# Changing a minibinder against a bacterial cytochrome c

The target is a bacterial protein annotated as cytochrome c, mono- and diheme variants.

Target sequence: MSRRCLIVLAGVLATSASTAQVPSPLDPATVEAGRAIYGENCVACHGERGQGAENWRQPDENGNLPPPPHDASGHAWRHPDAVLYHMVLDGWRDPFNKMEDLTMPPFEGVLEPREIRAVLIYVKTLWTPEQRAAQAEESRDRPFPDEAHTPVGHGRP

Starting binder: QQLALAESLDELREMMEEMLENMSSERELEMMIHYLRDYEDEYNEDSPFDTPRERRRRRRRRENLSPEERAKLRAMRQFREQLERKLRERRRQ

The predicted pose of the binder on its target:
């Protein structure tokens, strides 16, 4: 009986030793900029809390998938920064959908690279700490492109 | 359901072969790889990030797969592995 309890306690101590893997804090100014961009460009499809459409796993009558969640309940946190960036920039079509149309519209020419980064930084606030850590790990070799870090005044006005 | 987008295993294989021939860029390969990972993850038991409700839904999906649907899922997994090899080859050049 007591041997199982000791094993559990040892496991808890191991989790305490992993504090070095905590992802870097998100910059508050970038989060607030991203929140504003999300409200103007994303909420209509993805919801105020990033919850997506209720039936997001079920294709509609044309084979289009409804907008997926951006929050912890979806798949966005599984993708590195580079992949998320290009999903927003270039848009997305489900490759096995019979329709040719993009279901996620492209934001190239609508949002500047730094604004795409900002909205994605805001989206990270919708994830659990564990999801953020996992996503940060995936992003080490697949970061945002250099132009997404461009200071204010280098992009279009 | 998502696997029903292709009517048959043969149709799915034909679509994947055409996609493989027509993908020309590293970005296209990477985007497709991540799409396929999301598809596979809908059937994965080992997601520590699921709520209990989500874990039960995922389990029911796996339990309800027909033999043909399982074959489609295996074919899609094999296709993702092909794309990953192709992406690695391109990055070495």
């Amino acid at each position: 009986m007591s041997r199982r309890c000791l094993i559990v306690l040892a496991g808890v101590l191991a989790t305490s030793a992993s504090t070095a893997q905590v992802p870097s804090p998100l910059d508050p100014a970038t989060v607030e900029a991203g929140r504003a961009i999300y409200g103007e460009n994303c909420v209509a499809c993805h919801g105020e809390r990033g919850q997506g459409a209720e039936n997001w796993r079920q294709p509609d009558e044309n084979g289009n998938l409804p907008p997926p969640p951006h929050d912890a309940s979806g798949h966005a946190w599984r993708h590195p920064d580079a992949v998320l960036y290009h999903m927003v920039l270039d848009g997305w079509r489900d490759p096995f959908n019979k329709m040719e149309d993009l279901t996620m519209p492209p934001f190239e020419g609508v949002l500047e690279p730094r604004e795409i980064r900002a909205v994605l930084i805001y989206v990270k606030t919708l994830w659990t700490p564990e999801q953020r850590a996992a996503q940060a790990e995936e992003s080490r070799d697949r970061p945002f492109p250099d132009e997404a870090h461009t200071p204010v005044g280098h992009g279009r006005p | 359901q998502q696997l029903a987008l292709a009517e048959s295993l043969d149709e799915l294989r034909e679509m994947m072969e055409e996609m493989l021939e027509n993908m020309s860029s590293e970005r296209e390969l990477e985007m497709m790889i991540h799409y396929l990972r999301d598809y596979e993850d809908e059937y994965n038991e080992d997601s520590p990030f699921d709520t209990p409700r989500e874990r039960r839904r995922r389990r029911r999906r796996r339990e309800n797969l027909s033999p043909e649907e399982r074959a489609k899922l295996r074919a899609m997994r094999q296709f993702r592995e092909q794309l990953e090899r192709k992406l690695r080859e391109r990055r070495r050049q």

All structures and binding effects here come from computation, not from measurement.

1. Q: The binder's loop residue E7 only grazes target K98. Should E7L bind worse than the baseline, the best design so far?

A: No, it is predicted to bind about the same, so the baseline stays. L7 packs against target F96, but binder L5 and L36 lose that ring, so one hydrophobic contact may simply replace others.

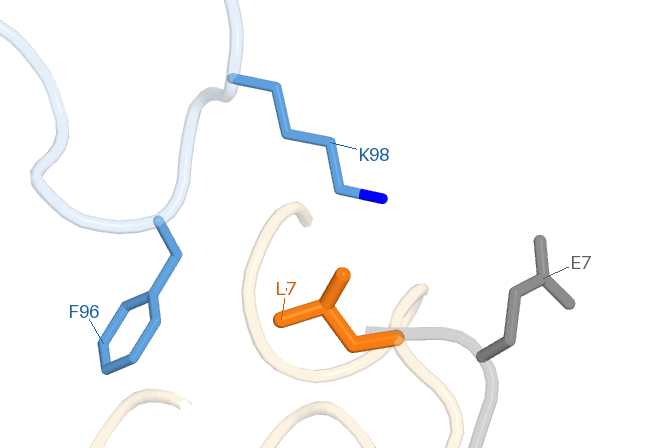
E7L near target F96 and K98, with the old side chain gray, the new one orange and target residues blue. In every panel, a dashed line is a polar contact in that particular model; the discussion ignores those that don't recur across predictions.

2. Q: H34, in binder helix 2, hydrogen-bonds to target H79 and packs against H79, P80 and V83. How does H34Y affect binding?

A: Positively, in the prediction, and it joins the baseline. Y34 keeps the packing and trades the H79 bond for one to target E138, which also gains a salt bridge with binder R37. The longer ring and its hydroxyl probably let one residue span both patches.

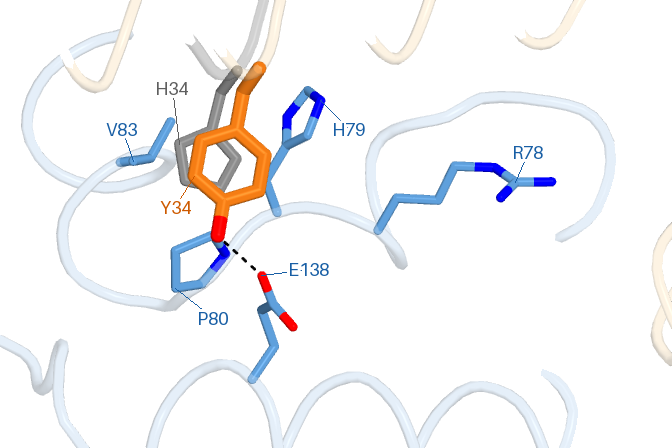
H34Y with target H79, P80, V83 and E138.

3. Q: In helix 2, binder Y34 hydrogen-bonds to target E138, and D41 pairs with target R78. What does Y34W/D41S do to affinity?

A: It lowers predicted affinity and is dropped. W34 packs much as tyrosine does but loses the hydrogen bond, S41 cannot form a salt bridge, and binder R37 parts from E138. Either change could be responsible.

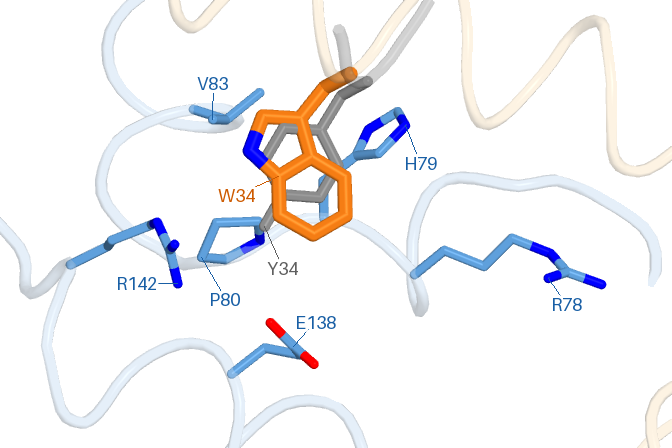
Y34W with target H79, P80, V83 and E138.

4. Q: E42, in binder helix 2, forms a salt bridge with target R57 and a hydrogen bond with H75. Would E42D mature affinity?

A: No, predicted affinity stays about flat, and E42 remains. The shorter aspartate keeps both interactions, giving up packing on H75. The carboxylate seems to matter more than its reach.

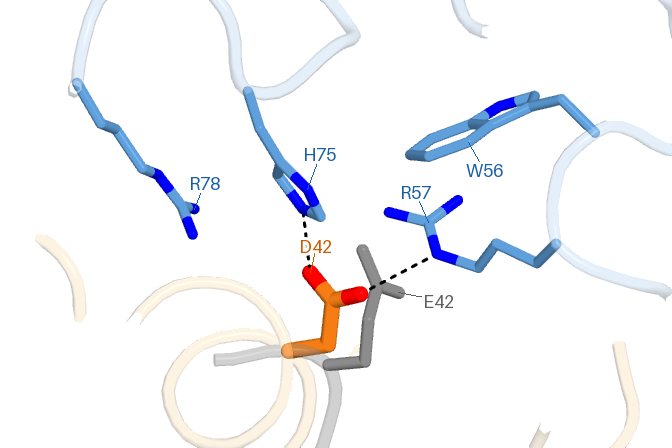
E42D with target R57 and H75.

5. Q: Binder M31, in helix 2, lies against target H86, M87 and W92, while loop residue P48 has no lasting target contact. Would M31K/P48F bind more weakly or more strongly?

A: More strongly, the prediction says, and both changes enter the baseline. K31 keeps the packing and adds a salt bridge to target D90, plausibly because lysine offers a greasy stem with a charged tip. F48 makes no steady contact, but nearby binder D46 now pairs with target R78, so the credit cannot be divided.

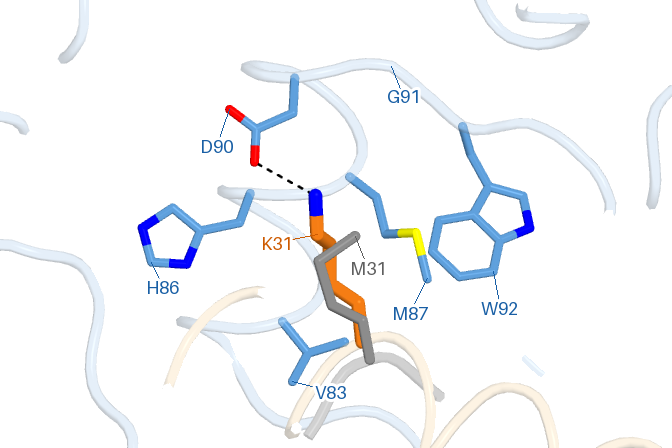
M31K with target H86, M87, D90 and W92.

6. Q: M19, in binder helix 1, packs against target P95 and F96. R27, in helix 2, touches target H86 and pairs with D90. Should M19I/R27A bind worse?

A: No, it is expected to bind about equally, and the baseline stands. I19 keeps the hydrophobic contacts, and A27 still touches H86. Losing the salt bridge may be tolerable because binder K31 also pairs with D90.

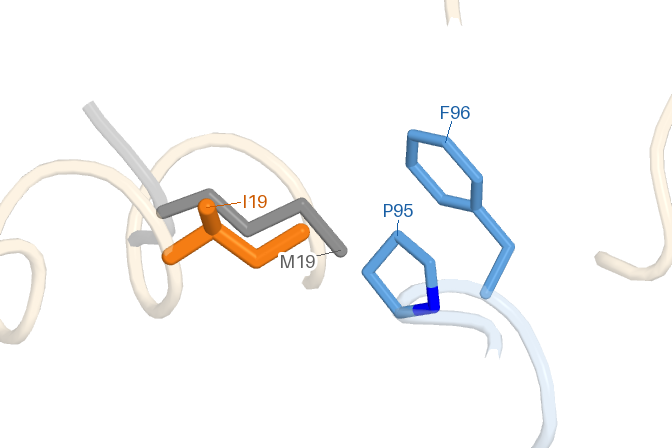
M19I with target P95 and F96.

7. Q: Q2, in the binder's opening loop, rests on target P59. How is binding affected by Q2Y?

A: Hardly at all, as modelled, so Q2 stays. Y2 settles on target L65 instead, apparently exchanging one peripheral contact for another of similar worth.

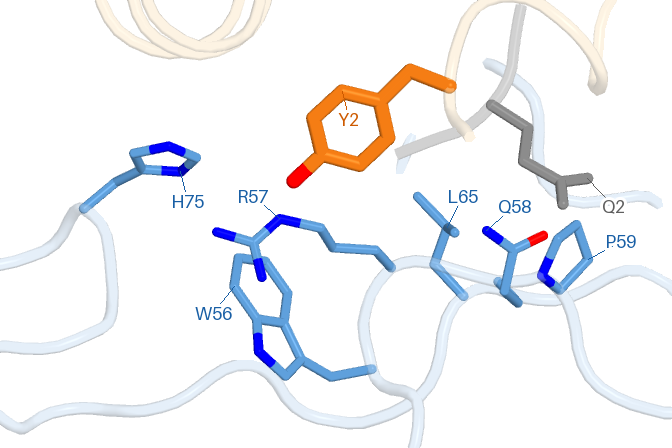
Q2Y with target P59 and L65.

8. Q: Binder loop residues L3 and E7 have no steady hold on the target in this baseline. What does L3N/E7L do to affinity?

A: It raises predicted affinity, and both changes are kept. N3 nestles among target P59, G63, D94, F96 and N97, hydrogen-bonding to D94 and the G63 backbone, while L7 packs on F96. E7L alone made little difference earlier, which suggests that the small amide anchors the loop, though L3N is never tried alone.

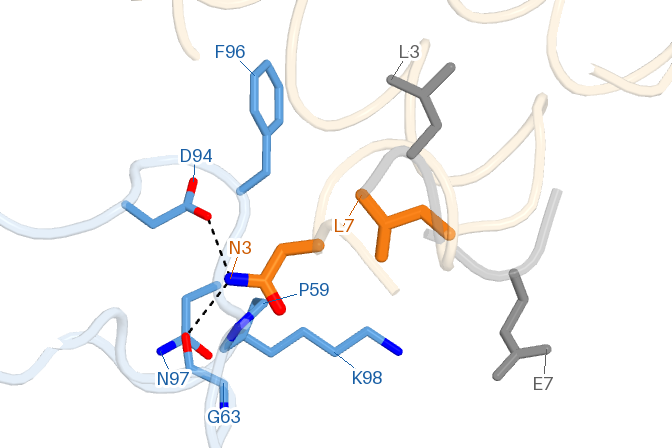
L3N/E7L, with the old binder laid onto the new pose, near target P59, G63, D94, F96 and N97.

9. Q: Binder Q2 brushes target P59, and R27 packs on target H86 and pairs with D90. Would Q2Y/R27D mature affinity?

A: No, it is predicted to erode affinity and is set aside. Y2 only skims the target. D27 hydrogen-bonds to H86 but replaces the salt bridge with a negative charge near D90. Since Q2Y and an alanine at 27 were tolerated earlier, repulsion is a reasonable suspect.

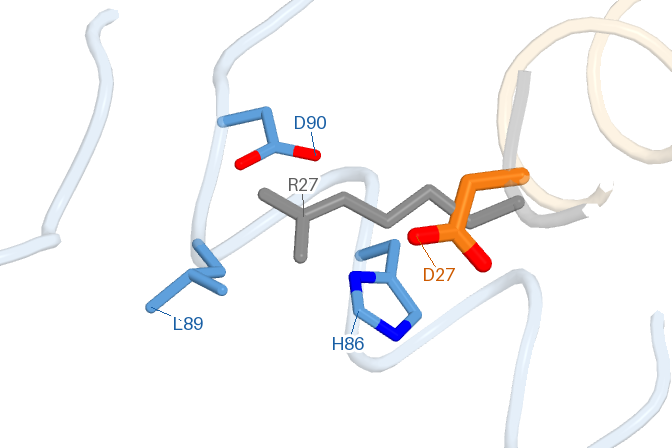
R27D with target H86, L89 and D90.

10. Q: Binder R27 pairs with target D90, and loop residue F49 covers target W77, E130, Q131 and A134. Would R27D/F49L bind more weakly or more strongly?

A: More weakly, by prediction, so neither is kept. D27 again lacks the salt bridge, and L49 reaches only W77 and E130. The charge reversal, the loss of a broad aromatic face, or both may explain it.

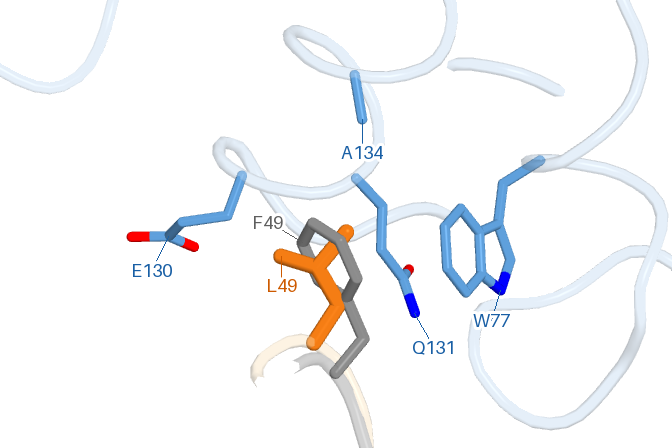
F49L with target W77, E130, Q131 and A134.

11. Q: Binder N3 hydrogen-bonds to target G63 and D94, while K31 packs on target H86, M87 and W92 and pairs with D90. Should N3H/K31R bind worse?

A: Yes, it is computed to bind worse, and the baseline holds. H3 retains only its contact with P59, and R31 keeps the salt bridge without the packing. Both bulkier side chains seem to fit less snugly, though their effects are not separated.

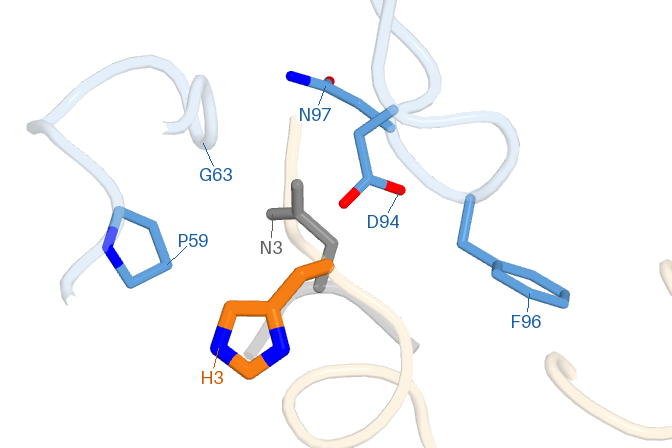
N3H with target P59, G63, D94, F96 and N97.

12. Q: Binder Y34 spans target H79, P80, V83, E138 and R142, and R37, a helical turn away, pairs with E138. How does Y34K/R37K affect binding?

A: Very negatively, in the prediction, and it is discarded. No reliable bound arrangement emerges, so contacts cannot explain the result. Losing the ring while altering the other partner of E138 may undermine this patch.

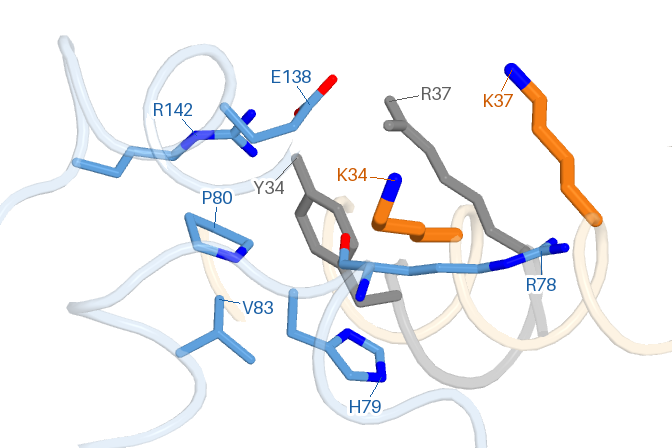
Y34K/R37K with target H79, P80, V83, E138 and R142.

13. Q: Binder Y34 hydrogen-bonds to target E138, and the binder's R57, in helix 3, sits near the like-charged R57 of the target. What does Y34L/R57N do to affinity?

A: It lowers modelled affinity and is not adopted. N57 removes the like-charge pairing, but L34 touches only target H79 and V83, and binder K31 loses H86, M87 and D90. A looser helix 2 probably outweighs any electrostatic relief.

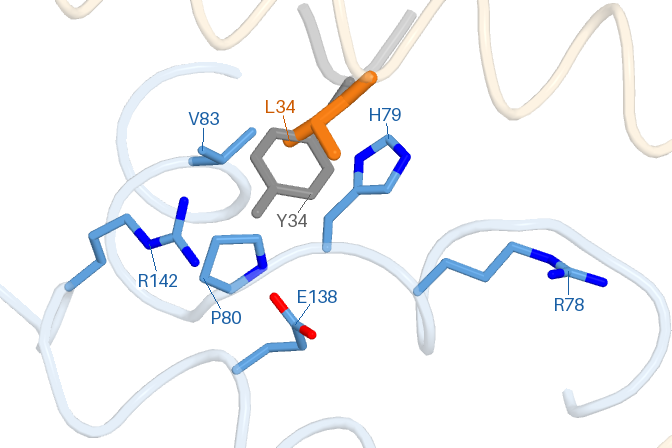
Y34L with target H79, P80, V83 and E138.

14. Q: Binder M19 packs against target P95 and F96, and Y34 reaches from target H79 to E138. Would M19E/Y34Q mature affinity?

A: No, predicted affinity falls steeply, so the baseline stays. E19 scarcely meets the target, and its charge likely suits that hydrophobic patch poorly. Q34 keeps H79, P80 and V83, but neither it nor binder R37 holds E138. Both sites may contribute.

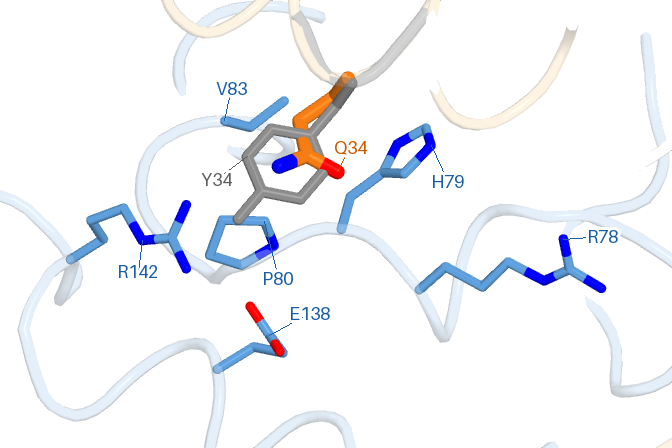
Y34Q with target H79, P80, V83 and E138.

15. Q: Binder M15, in helix 1, rests on target F96, and Y34 bonds to target E138. Would M15Y/Y34L bind more weakly or more strongly?

A: Much more weakly, the prediction says, and it is dropped. Y15 keeps F96 and hydrogen-bonds to the target P95 backbone, but binder L7 loses F96 and E11 loses target K98, perhaps through crowding. L34 again misses E138, and the R37 salt bridge goes too.

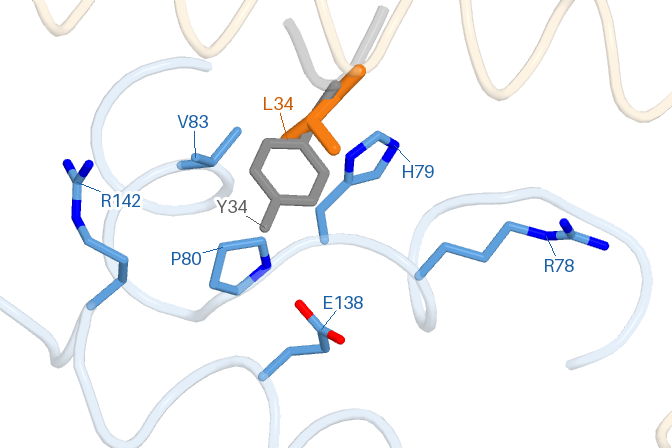
Y34L with target H79, P80, V83, E138 and R142.

16. Q: Binder N3 hydrogen-bonds to target G63 and D94, and D41 pairs with target R78. Should N3L/D41E bind worse?

A: Yes, it is expected to bind worse and is not kept. E41 preserves the salt bridge, whereas L3 touches target P59, D94 and N97 but cannot hydrogen-bond through its side chain. That makes position 3 the likelier cause.

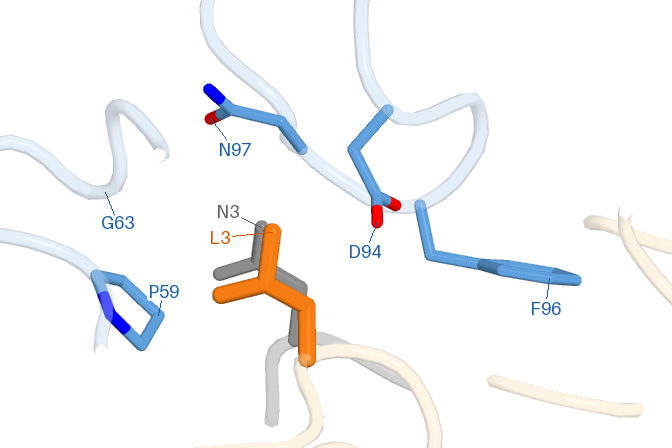
N3L with target P59, G63, D94 and N97.

17. Q: E30, in binder helix 2, forms a salt bridge with target R142. How is binding affected by E30Q?

A: Not appreciably, as computed, so E30 stays. Q30 barely reaches the target, but binder Y34 gains a hydrogen bond to R142, which may compensate.

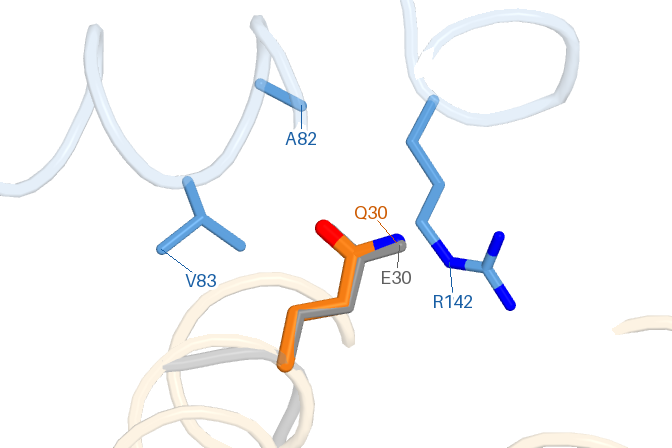
E30Q with target A82, V83 and R142.

The best design comes from trial 8. It carries L3N, E7L, M31K, H34Y and P48F, and is predicted to bind far better than the starting binder.

Final binder: QQNALALSLDELREMMEEMLENMSSERELEKMIYYLRDYEDEYNEDSFFDTPRERRRRRRRRENLSPEERAKLRAMRQFREQLERKLRERRRQ

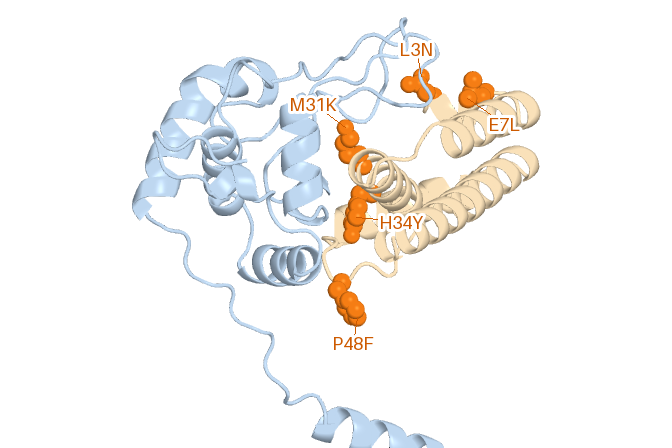
The final complex, with the target pale blue, the binder pale orange and side chains that differ from the start as orange spheres.

For this target, the predictions favor a hydrophobic cradle around target P95 and F96, supplied by binder L7, L12, M15, M16, M19, M32, Y35 and L36. Along helix 2, they favor tyrosine at 34, which packs on target H79, P80 and V83 while bonding to E138 alongside binder R37. Lysine at 31 combines packing with a salt bridge to target D90. Acids at 41 and 42 face target R78 and R57, and either acid length seems to serve at 42. In the binder's loops, the favored design has asparagine at 3, bonding to target G63 and D94, and phenylalanine at 49, against target W77.

The predictions argue against replacing Y34 or N3, placing an acid at 19 or 27, enlarging 15 or 31, and shrinking 49, although all these warnings come from paired changes. Binder positions 2 and 30 appear more forgiving.